The binder covers a largely hydrophobic patch of helices and neighbouring loops, with a few charged side chains, on a response regulator from Rhodospirillales. It is a three-helix minibinder of 79 residues. All structures and binding effects here are computed, not measured.

Target sequence: MLIVEDNAFNLKLLDDLLQAAGYTTLTATDGEQALDQALQFMPNVILLDIGLPDMSGVDVARAIRSSDQLRKIPVIAVTAYATPEDEAVIRLAGCDEYVAKPISAPELLKLVRRHASFRLVGQEGDGKEGGRDGS

Starting binder: SARLMRIFIEFYSFMLAKIRREQIPPEDLPAIMRGEFEKVLRRHGIDDSPEELAEMEGYYAQMLEFLLAIAQIRYERRQ

Co-folded model of the target and the binder:
């Protein structure tokens, strides 16, 4: 999955959490890097901070949806705090989900799991016997 | 401030390394983190400045939630 966040601490929190949950992560700190990483590695989920330094996260989401290669990749938007109007703008740009800051770690993991279910390689072949907790 | 953020990232990295190295029950983590955080505040003189303290306490609340989630994941993965 790709994590797009310009704040170093927020990026570290997200990256560490998602790696602990078993995801392979890619990171980007601006919109240009995000689009380059997405095209090169074709992530199965994009976590996108709306407040990027070089272009708005809304513009990144629109660029993803305009790309024949990227347009089907699930996008989870992250923003500092949003009204229902802000959420509507984010969804019209093509984001599939919306998370307000401060980010709830349990809510984020739930949303990522919902959209990352299209990648079952490695998760299906190990430790699934009996539906128990485990790696 | 950049100074406070740097101090806080070092504290976060210390706690994350501790969680990865030790099998800390998630129920024990808040008390352990609080004790270590207060040591950091005293070491850097932050507890003498209401503005700096408020900034650091804001960072702490979100960090606690993320580290609790990581600790829970690691604890549940025990065989």
């Amino acid at each position: 999955m790709l994590i797009v966040e310009d704040n170093a601490f927020n990026l570290k929190l997200l990256d560490d959490l998602l790696q602990a949950a078993g995801y392979t992560t890619l990171t980007a700190t601006d919109g240009e890097q995000a689009l380059d990483q997405a095209l090169q590695f074709m992530p199965n989920v994009i976590l996108l901070d709306i407040g990027l330094p070089d272009m708005s996260g809304v513009d990144v989401a629109r660029a993803i949806r305009s790309s024949d290669q990227l347009r089907k990749i699930p996008v989870i938007a992250v923003t500092a705090y949003a009204t229902p109007e802000d959420e509507a703008v984010i969804r019209l740009a093509g984001c599939d989900e919306y998370v307000a800051k401060p980010i709830s770690a349990p809510e984020l993991l739930k949303l990522v799991r919902r959209h990352a279910s299209f990648r079952l390689v490695g998760q299906e072949g190990d430790g699934k016997e009996g539906g128990r907790d485990g790696s | 401030s950049a100074r406070l953020m740097r101090i806080f990232i070092e504290f976060y990295s210390f706690m994350l390394a501790k969680i990865r190295r030790e099998q800390i029950p998630p129920e024990d983590l808040p008390a352990i983190m609080r004790g270590e955080f207060e040591k950091v505040l005293r070491r850097h003189g932050i507890d003498d400045s209401p503005e700096e303290l408020a900034e650091m306490e804001g960072y702490y609340a979100q960090m606690l939630e993320f580290l609790l989630a990581i600790a829970q994941i690691r604890y549940e993965r025990r065989q």

Each step makes replacements in the running best, initially the starting binder. Residues belong to the binder unless marked as the target's.

Problem 1. In helix 3, Q62 rests against target L13, and R77 hydrogen-bonds to the backbone of target A20 and A21. Explain whether the Q62R/R77A variant gains or loses predicted affinity.

Solution. Neither; predicted affinity is conserved, and the running best stays. R62 adds contact with target P102 and a hydrogen bond to the target's I103 backbone, while A77 loses contact. Gain and loss may cancel.

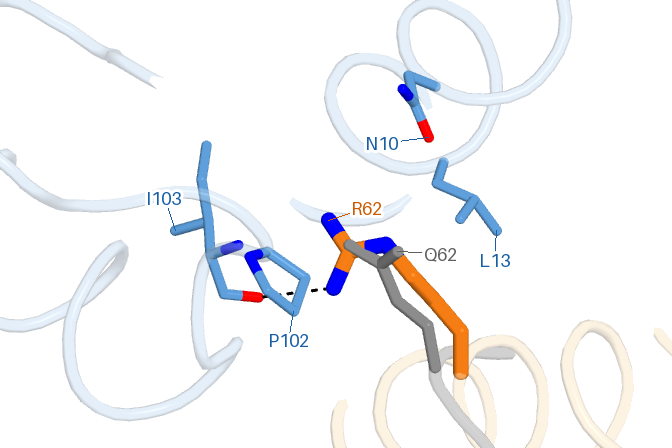
Q62R near target L13, P102 and I103, with the old side chain gray, the new one orange and target residues blue. Here and below, any dashes link polar atoms that lie close in one sampled model; the text follows the consensus of the predictions, so the two can differ.

Problem 2. R74, in helix 3, makes no lasting target contact. If you tried R74E, what outcome would you anticipate?

Solution. A predicted improvement, so R74E is carried forward. E74 only grazes target A20. Elsewhere, M63 meets target F9, Q62 trades target L13 for a hydrogen bond to the target's I103 backbone, and R77 loses its bond to target A21. The benefit may be indirect.

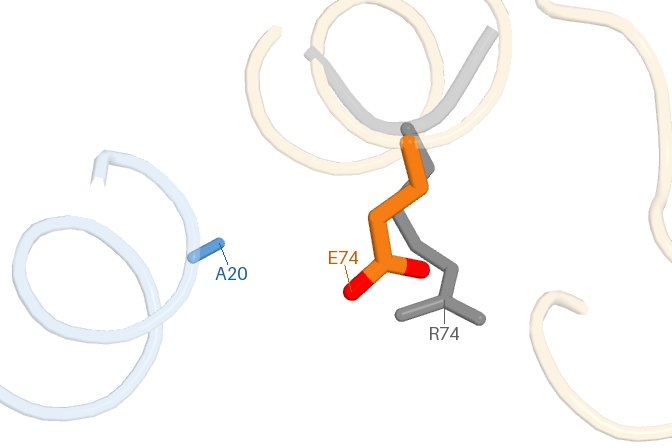
R74E beside target A20.

Problem 3. E65, in helix 3, lies against target S104 and A105, hydrogen-bonding to the latter's backbone. Is binding diminished in the E65L variant?

Solution. Yes, predicted binding is diminished, and E65 stays. Leucine only brushes target I103 and A105, Q62 loses its backbone bond, and F66 loses target A105. The likely cause is that leucine's side chain cannot accept a hydrogen bond.

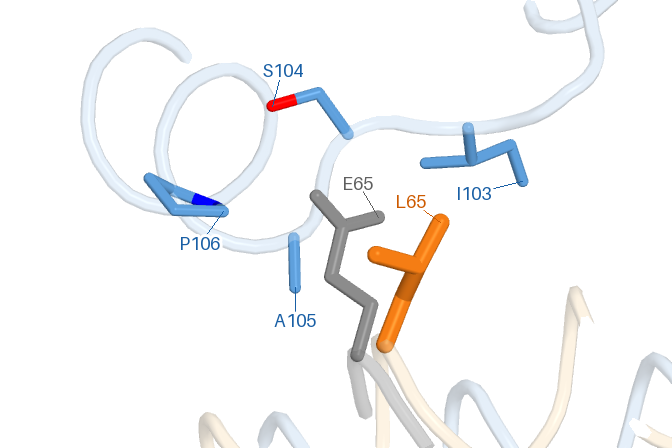
E65L beside target I103 through P106.

Problem 4. Loop residue D48 has no stable target contact, while E65 bonds to the backbone of target A105. Does the D48E/E65D variant gain or lose affinity?

Solution. It gains predicted affinity and becomes the running best. D65 keeps the bond, and E48 makes no contact. Y59 and Q62 now meet target F9 as Y12 leaves it, and Q62 regains target L13. The shorter acid may seat helix 3 better, though this step does not isolate it.

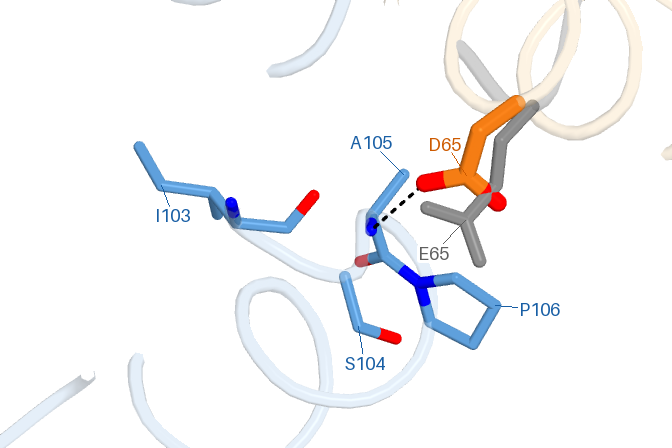
E65D beside target I103 through P106.

Problem 5. F8 in helix 1 and M63 in helix 3 both press against target F9. What would you anticipate from F8A with M63A?

Solution. An improvement in modelled binding, and both are kept. A8 still contacts target F9, A63 skims target F9 and L13, and Q62 shifts from target L13 to P102. Smaller side chains may give the target's ring more room, but neither replacement can be credited alone.

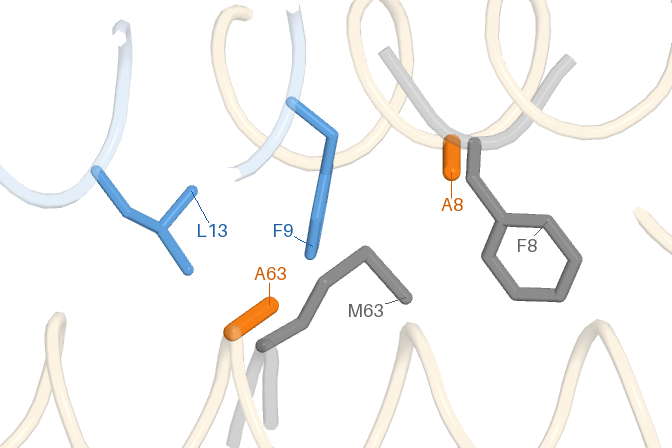
F8A and M63A around target F9 and L13.

Problem 6. Y12, in helix 1, lies across target K12, L13 and D16, hydrogen-bonding to the last. E52, in helix 3, is off the interface. Is binding diminished in the Y12Q/E52A variant?

Solution. No, it is predicted to be undiminished, and the running best stands. Q12 retains contact with target K12 and L13 and the bond to target D16, S13 gains a bond to target K12, and A52 stays clear. Glutamine seems an adequate polar substitute.

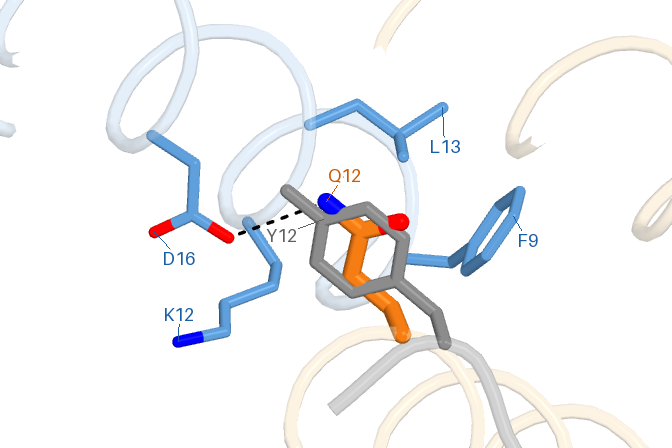
Y12Q among target F9, K12, L13 and D16.

Problem 7. M5, in helix 1, contacts target N7, A8 and F9, and Y12 bonds to target D16. Explain whether M5R with Y12F gains or loses affinity.

Solution. Neither; computed affinity is conserved, and the pair is set aside. R5 keeps only target F9. F12 preserves tyrosine's packing without its hydrogen bond, suggesting that the bond is dispensable.

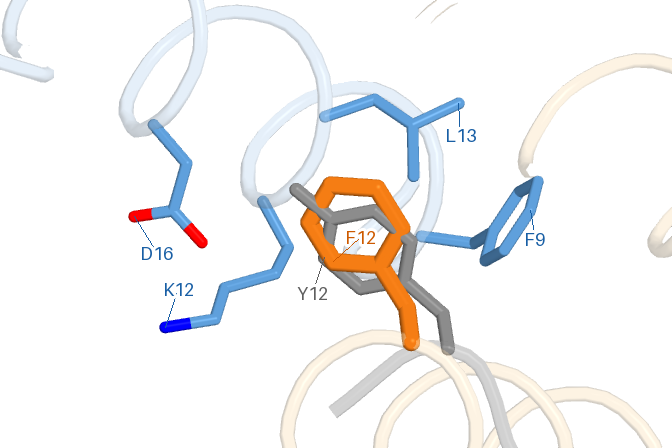
Y12F among target F9, K12, L13 and D16.

Problem 8. Y12 bonds to target D16, and D65 to the backbone of target A105. If you tried Y12R with D65V, what would you expect?

Solution. A predicted decline, so neither is kept. R12 forms a salt bridge with target D16, but V65 loses the backbone bond and F66 loses target A105. Either replacement could be responsible.

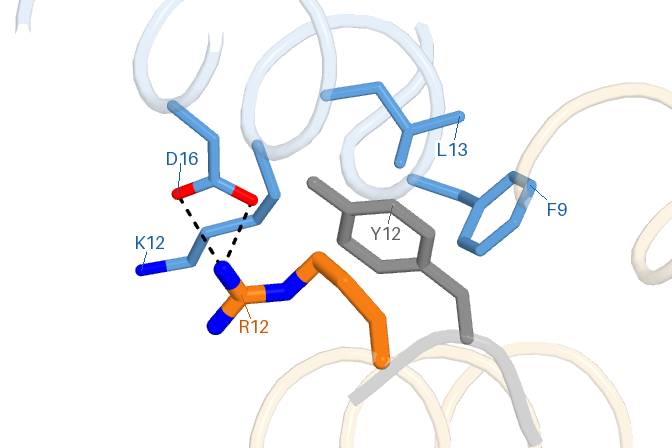
Y12R among target F9, K12, L13 and D16.

Problem 9. L16, in helix 1, leans on target D16, and R77 bonds to the backbone of target A20. Is binding diminished by L16I with R77H?

Solution. No, modelled binding holds level, and the running best is unchanged. I16 keeps leucine's contact, while H77 only brushes target A20 and V121. The arginine's bond appears to contribute little.

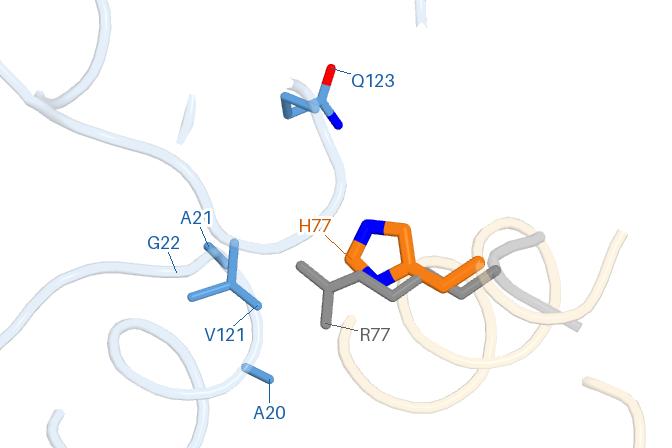
R77H near target A20, A21 and V121.

Problem 10. L16 touches target D16, and A63 skims target F9 and L13. Does the L16H/A63M variant gain or lose affinity?

Solution. Neither, by prediction, and it is not adopted. H16 adds a hydrogen bond to target D16, and M63 again meets target F9. Either methionine costs little here, or the new bond offsets it.

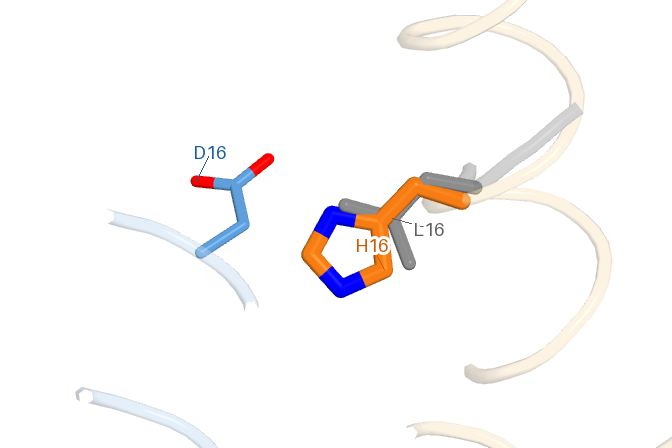
L16H beside target D16.

Problem 11. Y59, in helix 3, sits against target F9, and D65 bonds to target A105. What outcome would you anticipate for Y59R with D65Y?

Solution. A decline in computed binding, so both are dropped. R59 still reaches target F9, but Y65 only grazes target A105. M5 loses target F9, and Q62 loses target P102. Losing the acid's bond is a plausible cause, though Y59R may contribute.

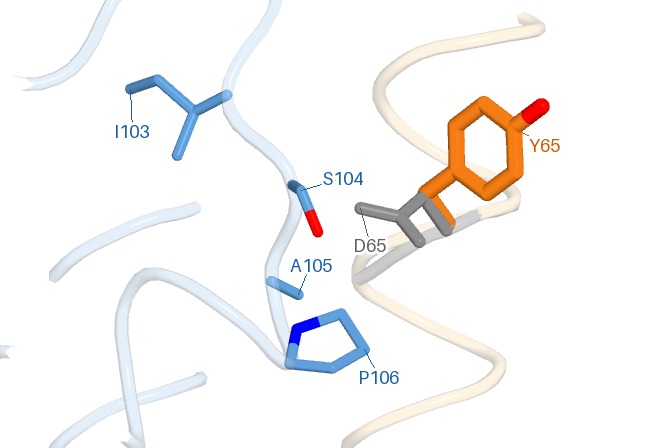
D65Y beside target I103 through P106.

Problem 12. Y12 spans target K12, L13 and D16. Is binding diminished by Y12R alone?

Solution. Yes, it is predicted to weaken, and tyrosine stays. R12 makes a salt bridge with target D16 but brings positive charge close to target K12, and repulsion probably outweighs the gain. This replacement could also account for the decline in step 8.

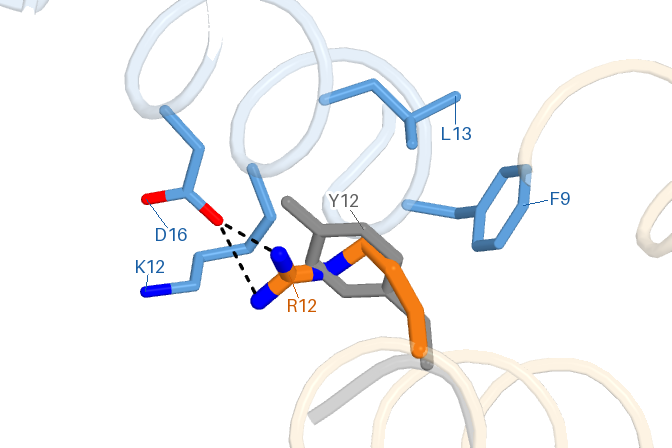
Y12R with target F9, K12, L13 and D16.

Problem 13. D65 bonds to target A105, and I73, in helix 3, covers target A20 and A21. Explain whether D65E with I73K gains or loses affinity.

Solution. It loses predicted affinity and is discarded. E65 keeps the bond and adds packing against target S104 through P106, and K73 touches both alanines, so the contacts alone do not explain the loss. Lysine may suit this nonpolar spot poorly, or the longer acid may fit less well.

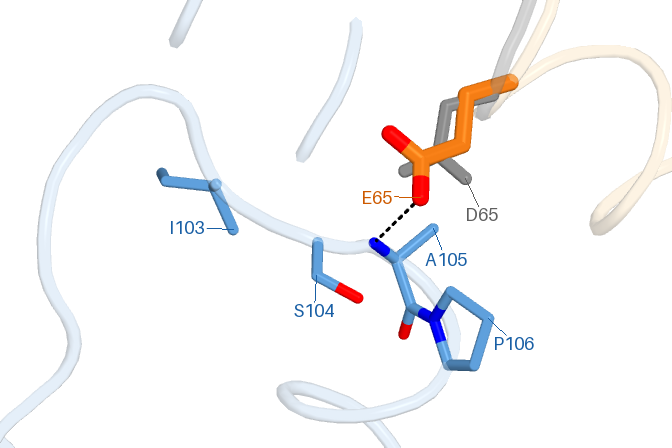
D65E beside target I103 through P106.

Problem 14. R77 bonds to the backbone of target A20. If you tried R77H alone, what would you anticipate?

Solution. Essentially no predicted change, so arginine remains. H77 has only a glancing contact with target A20, supporting the inference that this peripheral bond matters little.

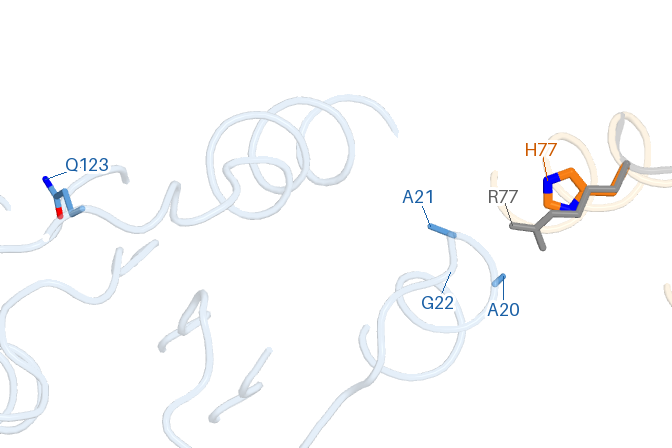
R77H near target A20, A21 and G22.

Problem 15. Y12 lies over target K12, L13 and D16. Is binding diminished in the Y12S variant?

Solution. No, it is computed to be about the same, and the running best stands. S12 scarcely reaches target L13, and Q62 loses target P102, but S13 gains a hydrogen bond to target K12 that may compensate. A large side chain seems unnecessary here.

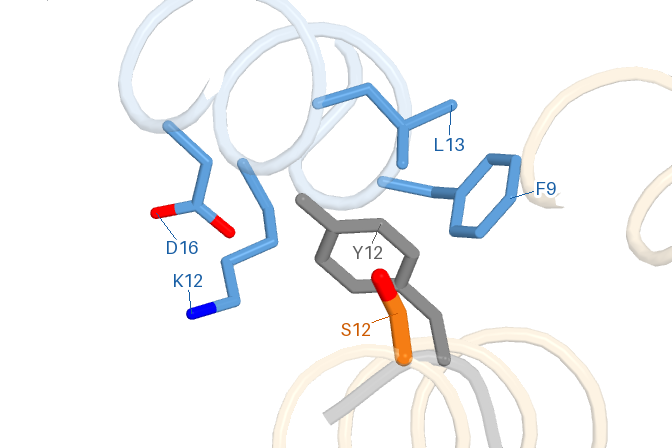
Y12S among target F9, K12, L13 and D16.

Problem 16. M33 in helix 2 and D47 in a loop make no lasting target contact. Does M33L with D47L gain or lose affinity?

Solution. Neither; predicted affinity is conserved, and the pair is not kept. Neither leucine engages the target, which probably explains the result.

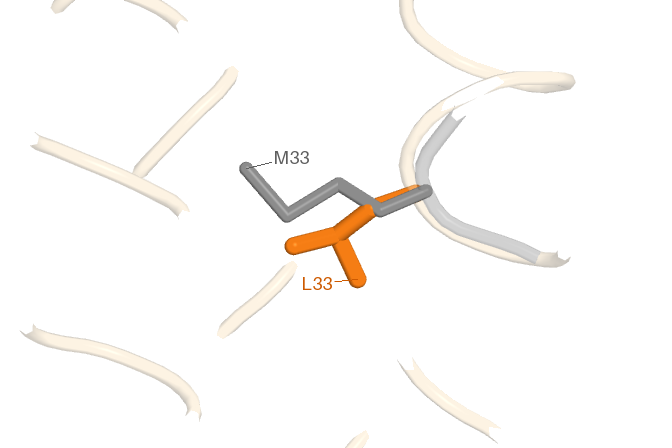
M33L, with no target residue close enough to draw.

The overall best design carries F8A, D48E, M63A, E65D and R74E, and is predicted to bind far better than the start, with a confidently modelled interface.

Its sequence: SARLMRIAIEFYSFMLAKIRREQIPPEDLPAIMRGEFEKVLRRHGIDESPEELAEMEGYYAQALDFLLAIAQIEYERRQ

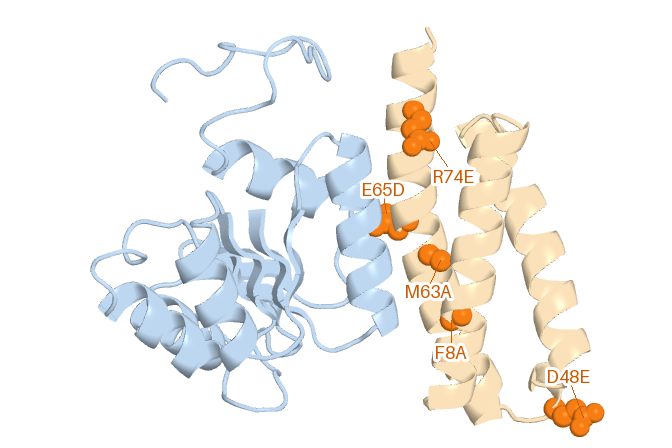
The final complex, with the target pale blue, the binder pale orange and side chains that differ from the start as orange spheres.

The predictions favor a hydrophobic face on helix 3. F66 lies among target L13, L14, L17, I103 and A105, while I70 and I73 extend the cover to target A20 and A21. F66 and I70 are never varied, so their importance is inferred from contacts. Around target F9, the favored arrangement combines M5, I9, Y59 and Q62 with alanines at positions 8 and 63.

At position 65, the predictions favor an acid, probably the shorter aspartate, that accepts a hydrogen bond from the target's A105 backbone. They also prefer glutamate to arginine at 74. Position 12 accommodates varied neutral side chains, and positions 16 and 77 appear tolerant. They disfavor arginine at 12, beside target K12, and side chains at 65 that give up the backbone bond. Lysine at 73 is also suspect, though it is never tested alone.